Interviewer: The target is a protein phosphatase 2C domain-containing protein from Macrococcus, possibly one domain of it: MITSVLAQGVGIMNEDAVVMNEAANIYGVIDGVTSLKGILIDNITPGKRAADAVKASFEQVDNSITLNNATELANASIQTEMEALNIAINHPKDRFQCCHAVVKLHDNIADYTSSADCVIYTITKDNKVNQIVPDYSKKNESDRVRYWQDKYPGVYESDILPEEMIEAIDNAKSTANIPGGYSVMNGDVNFNQSYNRGQFDITNLSHILMTTDGFFDIERLGFEKFVQKFIHDGLDAMLDYMITKELEDIEKIHYPRVKLHDDKAAVLITF

The starting binder is a nanobody, numbered sequentially along its chain: QVQLQESGGGLVQAGGSLRLSCAASGNIFYTDFIGWYRQAPGKEREFVAAIDSGDRTYYADSVKGRFTISRDNAKNTVYLQMNSLKPEDTAVYYCASLQLGYWGQGTQVTVSS

A model of the two together, with the target as the first chain:
């Protein structure tokens, strides 16, 4: 049984997406990268364009493709989108970008690929949680928000960013898909060498959970208890829980973060 | 500039009911979360209830089953129906436009034992 949730945060459109390809047994989540500049191309954000292109690519393939090849085709579809729109690329940040976490099920094995902030958990029949991909994304965001707010009070309420902050963002984004950097689907062939990939046995699993970073351990329960709550409560109840806890932290003091509500996507596979 | 106006506060005996209203000076309730928060003397402001643009509702545990948030789009107004009131519900209640960051001036609710 496969369930999913998808919810828009405070932005103008939902840049998260879910992949549901029953014919190829490919399932997962996509997280479109939000631009701080608020740029729209034909009334659609770059992050949504990347997420939609990648979703469409994963959902068009049949069962004969390997997940690695499907992932690399999905990345190439972003390049095709940018070329069709005549996007000028002078810096990696100019590219449309998204992150992903997907699995392909076959026999007693799940193949997986992932990038950046999207996460994969497995849950055994005796309720043991394993991280296939580490989840540091929201803590890292919280640390960055604290650092910049301390240095430039009010910066996240301003349309104009300090030059130092712009340079820091540009420097971080210049490491996309290079050794020592981070992996991101952005249409660049360098992605094909940088994404996480592997496989795991599903025989002893009760669930696979894939989430975007809109689902995070806001109460600091610990990742095992947080993921077990997904399984016990189900995806709809977890969505309500997350939004309620975010509303209880409206000033973003308890858990410093950029947005009150980020876009949220999750896919839960139950065996 | 959007202005939020709360009304409906007052004095009520424990077990009683009140209905708070939050009227907005603009058509923002279609596109934003509207929330009720409360603050008792000497305490931090706390979440009570919210309603999103799709009419999905959210409640603090302390008020679930007793309070109901609703929206009337024709009147551009959000309501908080408060039933089975307790002395610990005594507070100033604030309406907020969560995405836009606007807050009303608040309305006093006092629940006598």
């Amino acid at each position: 049984m496969i369930t999913s949730v998808l919810a828009q945060g405070v932005g103008i459109m939902n840049e998260d997406a879910v992949v549901m390809n029953e014919a190829a047994n490919i399932y997962g989540v996509i997280d479109g990268v939000t631009s701080l500049k608020g740029i729209l191309i034909d009334n659609i954000t770059p992050g949504k364009r990347a997420a939609d292109a990648v979703k469409a690519s994963f959902e068009q393939v049949d069962n004969s493709i390997t997940l690695n090849n499907a992932t690399e085709l999905a990345n190439a579809s972003i390049q095709t989108e940018m070329e069709a729109l005549n996007i000028a690329i002078n810096h990696p940040k100019d590219r449309f970008q998204c992150c992903h976490a997907v699995v392909k099920l076959h026999d007693n094995i799940a193949d997986y690929t992932s990038s950046a902030d999207c996460v994969i958990y497995t849950i055994t029949k005796d309720n043991k949680v394993n991280q296939i991909v580490p989840d540091y994304s929201k803590k890292n965001e919280s640390d960055r928000v604290r650092y910049w707010q301390d240095k430039y009070p009010g910066v996240y309420e301003s349309d104009i960013l300090p030059e130092e902050m712009i340079e820091a963002i540009d420097n971080a984004k210049s490491t996309a898909n290079i050794p020592g950097g981070y992996s991101v689907m952005n249409g660049d062939v360098n992605f094909n060498q940088s994404y996480n990939r592997g496989q795991f046995d599903i025989t002893n699993l009760s669930h696979i959970l894939m989430t975007t970073d809109g689902f995070f351990d806001i109460e600091r329960l610990g990742f095992e208890k947080f993921v077990q709550k997904f399984i016990h409560d189900g995806l709809d109840a977890m969505l309500d829980y997350m939004i309620t806890k975010e509303l209880e932290d409206i000033e973003k003091i308890h858990y410093p973060r950029v947005k009150l509500h980020d876009d949220k996507a999750a896919v839960l596979i139950t065996f | 500039q959007v202005q939020l106006q709360e009304s409906g506060g007052g004095l009520v005996q424990a077990g009683g009911s009140l209905r708070l209203s939050c009227a907005a000076s603009g058509n923002i309730f279609y596109t934003d979360f509207i929330g009720w928060y409360r603050q008792a003397p000497g305490k931090e402001r706390e979440f009570v209830a919210a309603i999103d643009s799709g009419d999905r509702t959210y409640y603090a545990d302390s008020v679930k089953g007793r309070f109901t948030i609703s929206r009337d789009n024709a009147k551009n107004t959000v309501y908080l129906q408060m039933n089975s009131l307790k002395p610990e519900d005594t507070a100033v209640y604030y309406c907020a436009s969560l995405q836009l960051g606007y807050w009303g001036q608040g309305t006093q609710v006092t629940v006598s034992s």

Where do they meet?

Designer: Mainly along a target helix bearing D240, I243 and L247, and on loops bearing V10, I250, E251 and H261. All structures and outcomes here are computed, not measured.

Interviewer: The first trial changes the binder's F to N at position 33, Y to I at 58 and Q to F at 99. What happens?

Designer: F33 rests against the target's I243 and H261, Y58 against I243 and L247, and Q99 hydrogen-bonds to V10's backbone. The variant underperforms the starting sequence in silico, with no reliable pose. Disturbing three contacts together may cost too much.

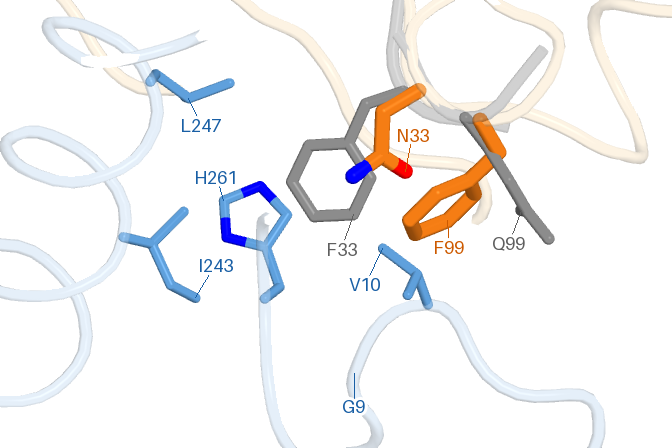
Positions 33 (F to N) and 99 (Q to F) overlaid on the parent pose near target V10, I243 and H261, with old side chains gray, new ones orange and target residues blue. Only one of the repeated predictions is pictured each time, with dashes for its possible hydrogen bonds; the text counts only contacts that most of the models share.

Interviewer: What about R to D at position 56 with Q to G at 99?

Designer: R56 forms a salt bridge with the target's D240, and Q99 holds V10. In silico the pair underperforms, and its placement is uncertain. D56 would face a like charge, a plausible penalty.

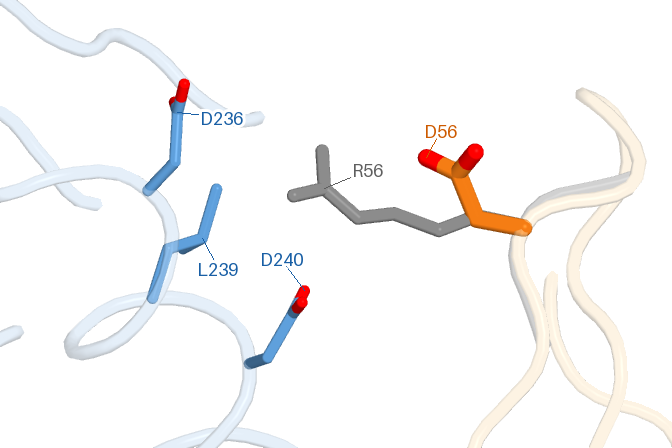
R to D at 56, overlaid on the parent pose near target D236 and D240.

Interviewer: And Y to N at position 58 with L to M at 98?

Designer: Y58 covers the target's I243 and L247; L98 leans on I250. This underperforms in silico, without a dependable pose. Small, polar asparagine probably covers those hydrophobic residues poorly.

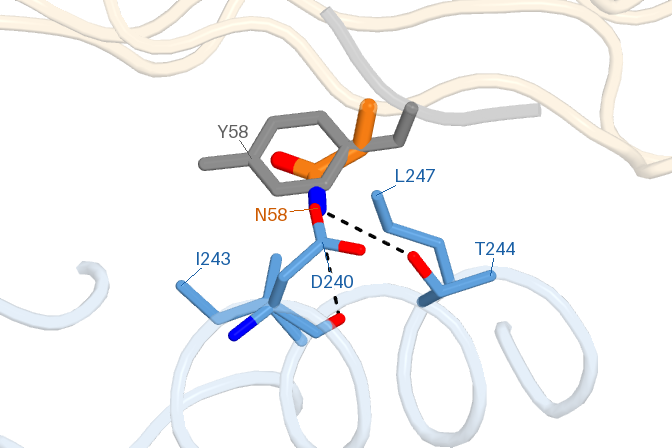
Y to N at 58, near target I243 and L247.

Interviewer: Suppose Y to N at position 58 comes with R to N at 56?

Designer: Those residues supply the helix packing and the D240 salt bridge. The parent sequence, meaning the best so far, outperforms this variant in silico. No convincing pose emerges, perhaps because both neighboring holds weaken.

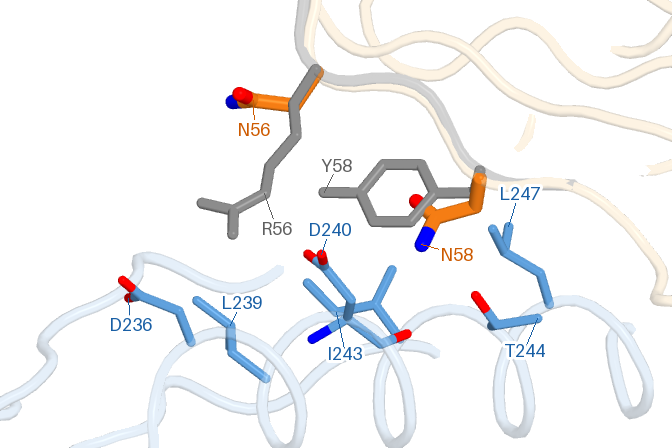
Y to N at 58 and R to N at 56, overlaid on the parent pose near target D240 and L247.

Interviewer: How about A to S at position 50 and Y to F at 58?

Designer: Both original residues touch the target's L247. The result underperforms in silico and cannot be placed reliably. Either a hydroxyl gained beside L247 or one lost from the ring could matter.

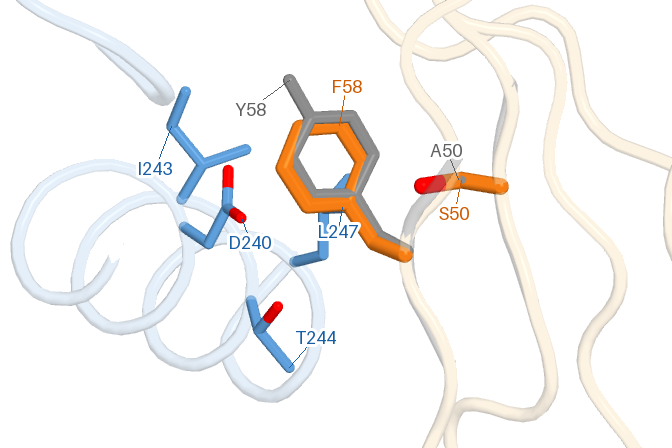
A to S at 50 and Y to F at 58, overlaid on the parent pose near target I243 and L247.

Interviewer: Take F to Y at position 33 and A to V at 50.

Designer: F33 meets the target's I243 and H261, while A50 meets L247. In silico, this combination underperforms. Its pose is unresolved; both side chains grow, so crowding is possible.

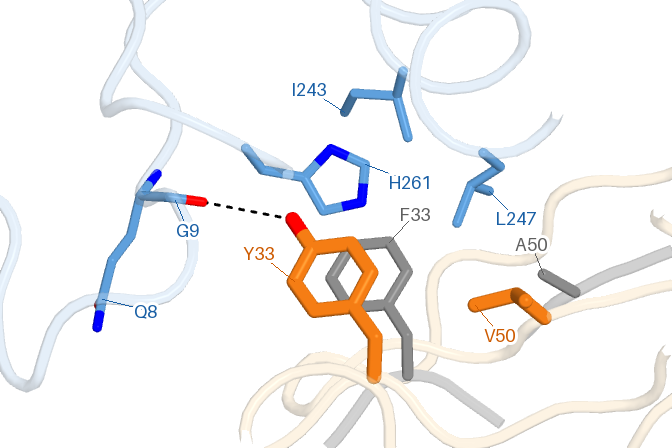
F to Y at 33 and A to V at 50, near target L247 and H261.

Interviewer: What of F to V at position 33 with Y to N at 59?

Designer: F33 lies against the target's I243 and H261, and Y59 only grazes T244. The variant underperforms in silico, lacking a trustworthy pose. Valine may leave a gap, though position 59 could also contribute.

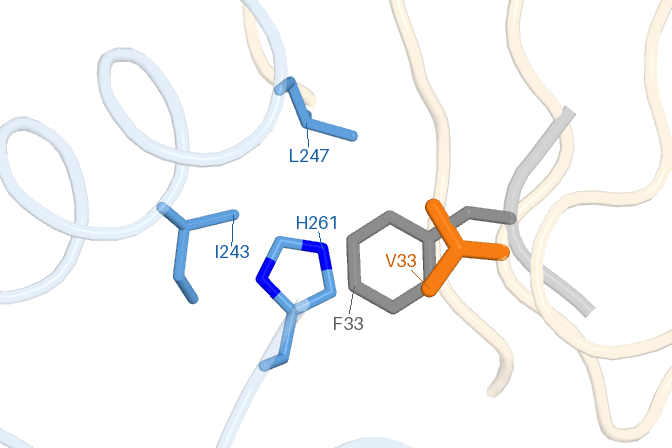
F to V at 33, near target I243 and H261.

Interviewer: And D to G at position 55 with L to R at 98?

Designer: D55 has no lasting target contact; L98 touches I250. This pair outperforms in silico and becomes the parent sequence. R98 lies against the target's V10, L260 and H261, F33 gains L247, and G55 stays clear. Arginine's reach may help, as may removing an acid from a binder facing an acidic site.

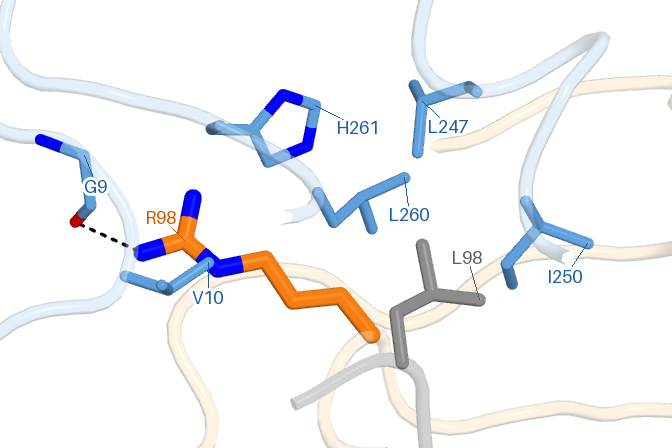
L to R at 98, near target V10, L260 and H261.

Interviewer: What follows from F to E at position 33 and R to L at 98?

Designer: F33 now touches the target's I243, L247 and H261, and R98 touches V10, L260 and H261. Outperforming in silico, the variant is carried forward. E33 hydrogen-bonds to H261, while the restored L98 only brushes L247, I250 and L260. A polar partner may suit that histidine, but the mutations arrive together.

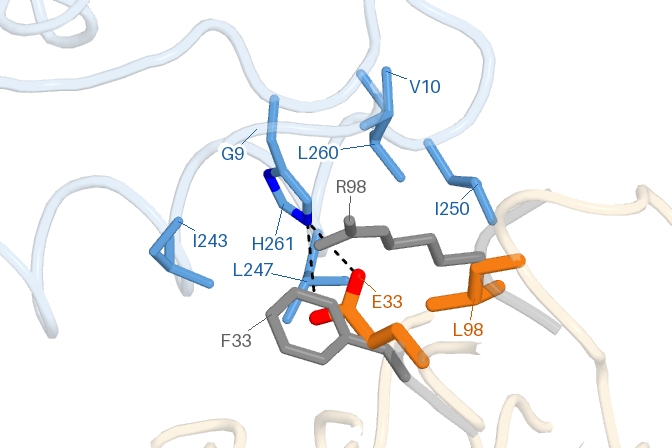
F to E at 33 and R to L at 98, near target L260 and H261.

Interviewer: Consider R to L at position 56, Y to D at 58 and L to I at 98.

Designer: R56 engages the target's D240 and D236's backbone, Y58 covers I243 and L247, and L98 makes glancing contacts. The trio underperforms heavily in silico, with no credible pose. Leucine cannot form the salt bridge, and aspartate probably fits badly over hydrophobic residues.

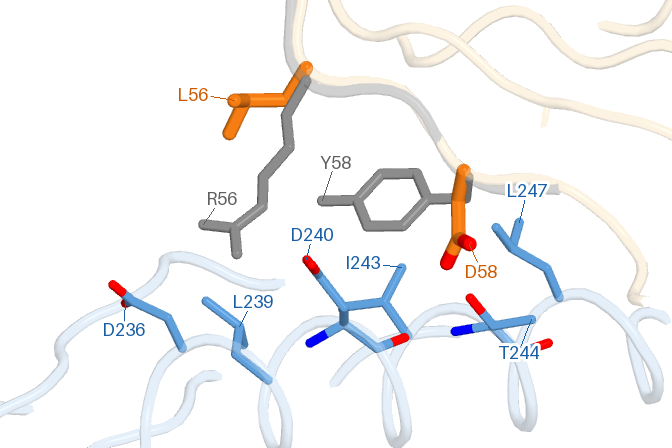
R to L at 56 and Y to D at 58, overlaid on the parent pose near target D240 and I243.

Interviewer: And E to N at position 33, A to V at 50 and Y to L at 58?

Designer: E33 bonds to the target's H261; A50 and Y58 share L247. In silico this underperforms by a wide margin, and its placement is unclear. It may disrupt both the hydrogen bond and the fit around L247.

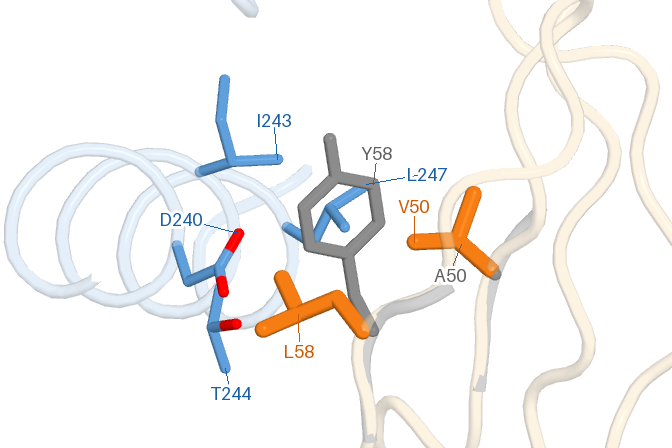
A to V at 50 and Y to L at 58, overlaid on the parent pose near target I243 and L247.

Interviewer: How do F to I at position 29 and Q to N at 99 fare?

Designer: F29 makes no persistent contact, and Q99 rests on the target's V10. Together the mutations outperform in silico, so both are kept. N99 still touches V10 and I29 stays off the target, leaving the gain unexplained.

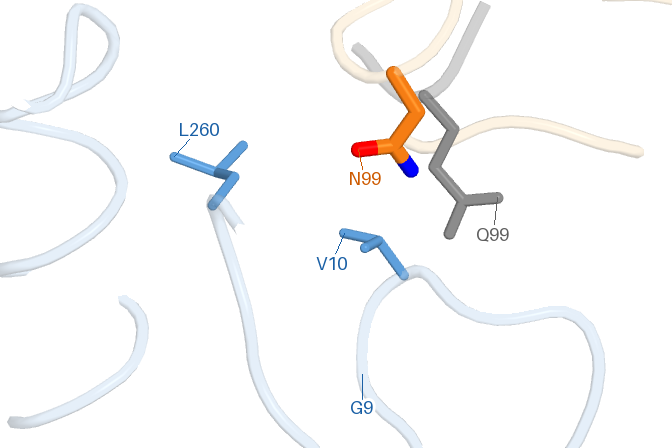
Q to N at 99, near target V10.

Interviewer: What about S to G at position 53 with Y to W at 58?

Designer: S53 is clear of the target; Y58 now spans D240, I243 and L247. The pair underperforms in silico. G53 stays clear, and W58 keeps those contacts while adding a hydrogen bond to D240. An extra bond evidently guarantees nothing.

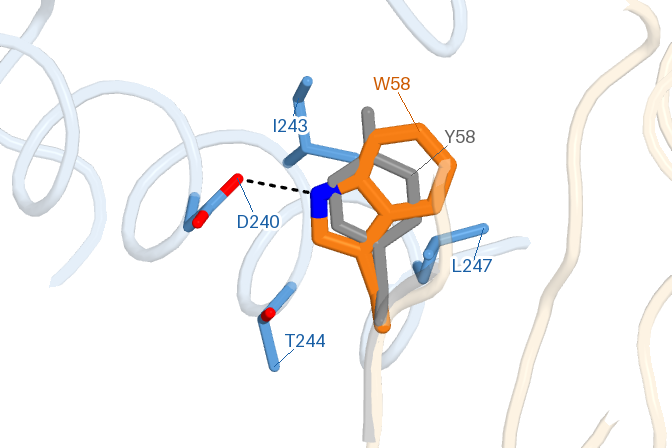
Y to W at 58, near target D240, I243 and L247.

Interviewer: And Y to S at position 30 with Y to W at 58?

Designer: Y30 has no stable contact, while Y58 covers that same patch. Here the variant greatly underperforms in silico. W58 again bonds to the target's D240 and S30 stays away, so the contacts don't explain the drop.

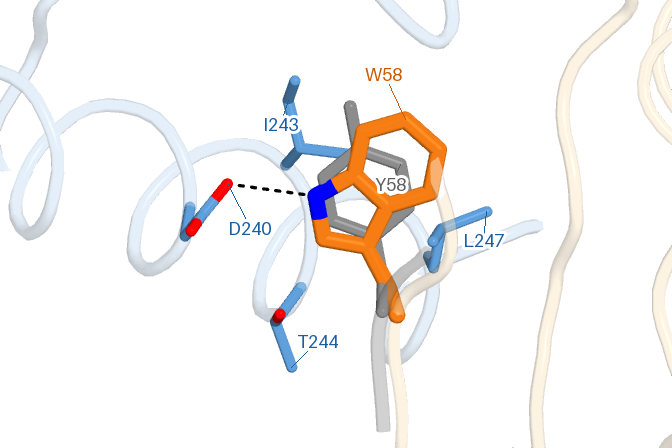
Y to W at 58, beside target D240 and L247.

Interviewer: Then I to S at position 28 with Y to W at 58?

Designer: I28 lacks regular contact, and Y58 sits on the helix. This too underperforms in silico, although W58 bonds to the target's D240 and L98 gains L260. S28 remains clear. Tryptophan is common to all three setbacks, so its bulk is a suspect, though it never appears alone.

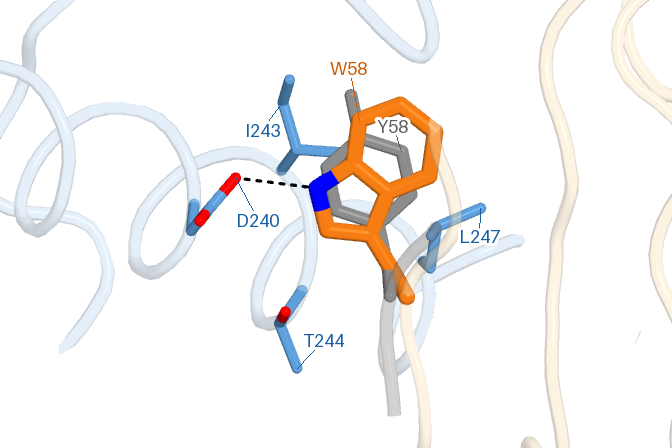
Y to W at 58, facing target D240 and I243.

Interviewer: What about I to S at position 28, Y to S at 30 and G to N at 101?

Designer: None of those residues consistently touches the target. The variant outperforms in silico and becomes the parent sequence. The replacements make no lasting contacts either, so any benefit is presumably indirect, perhaps through loop shape. Both serines succeed here alongside Y58, which adds to the suspicion of W58.

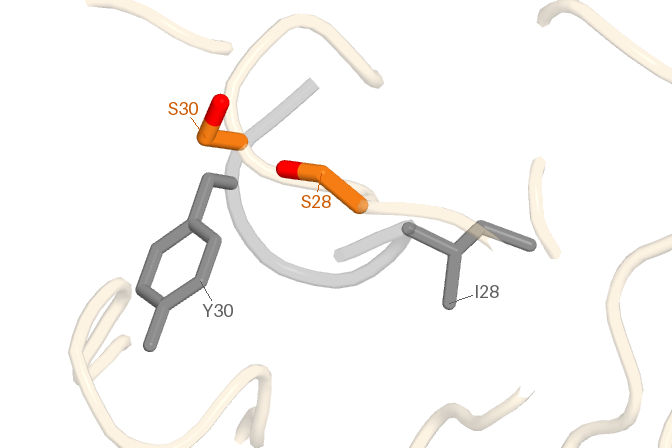
I to S at 28 and Y to S at 30, with no target residue close enough to draw.

Interviewer: Which design is best overall?

Designer: That one, which far outperforms the start in silico and has a confidently predicted interface. It carries S28, I29, S30, E33, G55, N99 and N101: QVQLQESGGGLVQAGGSLRLSCAASGNSISTDEIGWYRQAPGKEREFVAAIDSGGRTYYADSVKGRFTISRDNAKNTVYLQMNSLKPEDTAVYYCASLNLNYWGQGTQVTVSS

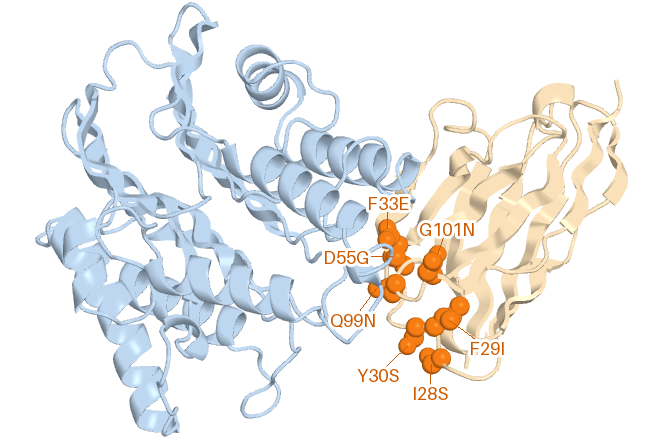
The final complex, with the target pale blue, the binder pale orange and changed side chains as orange spheres.

Interviewer: So what does this target want?

Designer: The predictions favor hydrophobic cover for its L247, from the binder's F47, small A50 and aromatic Y58, which also reaches I243. They favor positive partners for its acids, R56 for D240 and R45 for E251, and a hydrogen-bonding partner, E33, for H261. The binder's Y37 bonds to L247's backbone and joins W103 against I250, while L98 meets L260. Those framework contacts are never varied, so their importance is inferred.

The predictions argue against replacing R56 or Y58, even with another aromatic at 58, or enlarging A50. Every such variant underperforms in silico, though always with accompanying mutations. Loop positions away from the target appear to offer more room for change.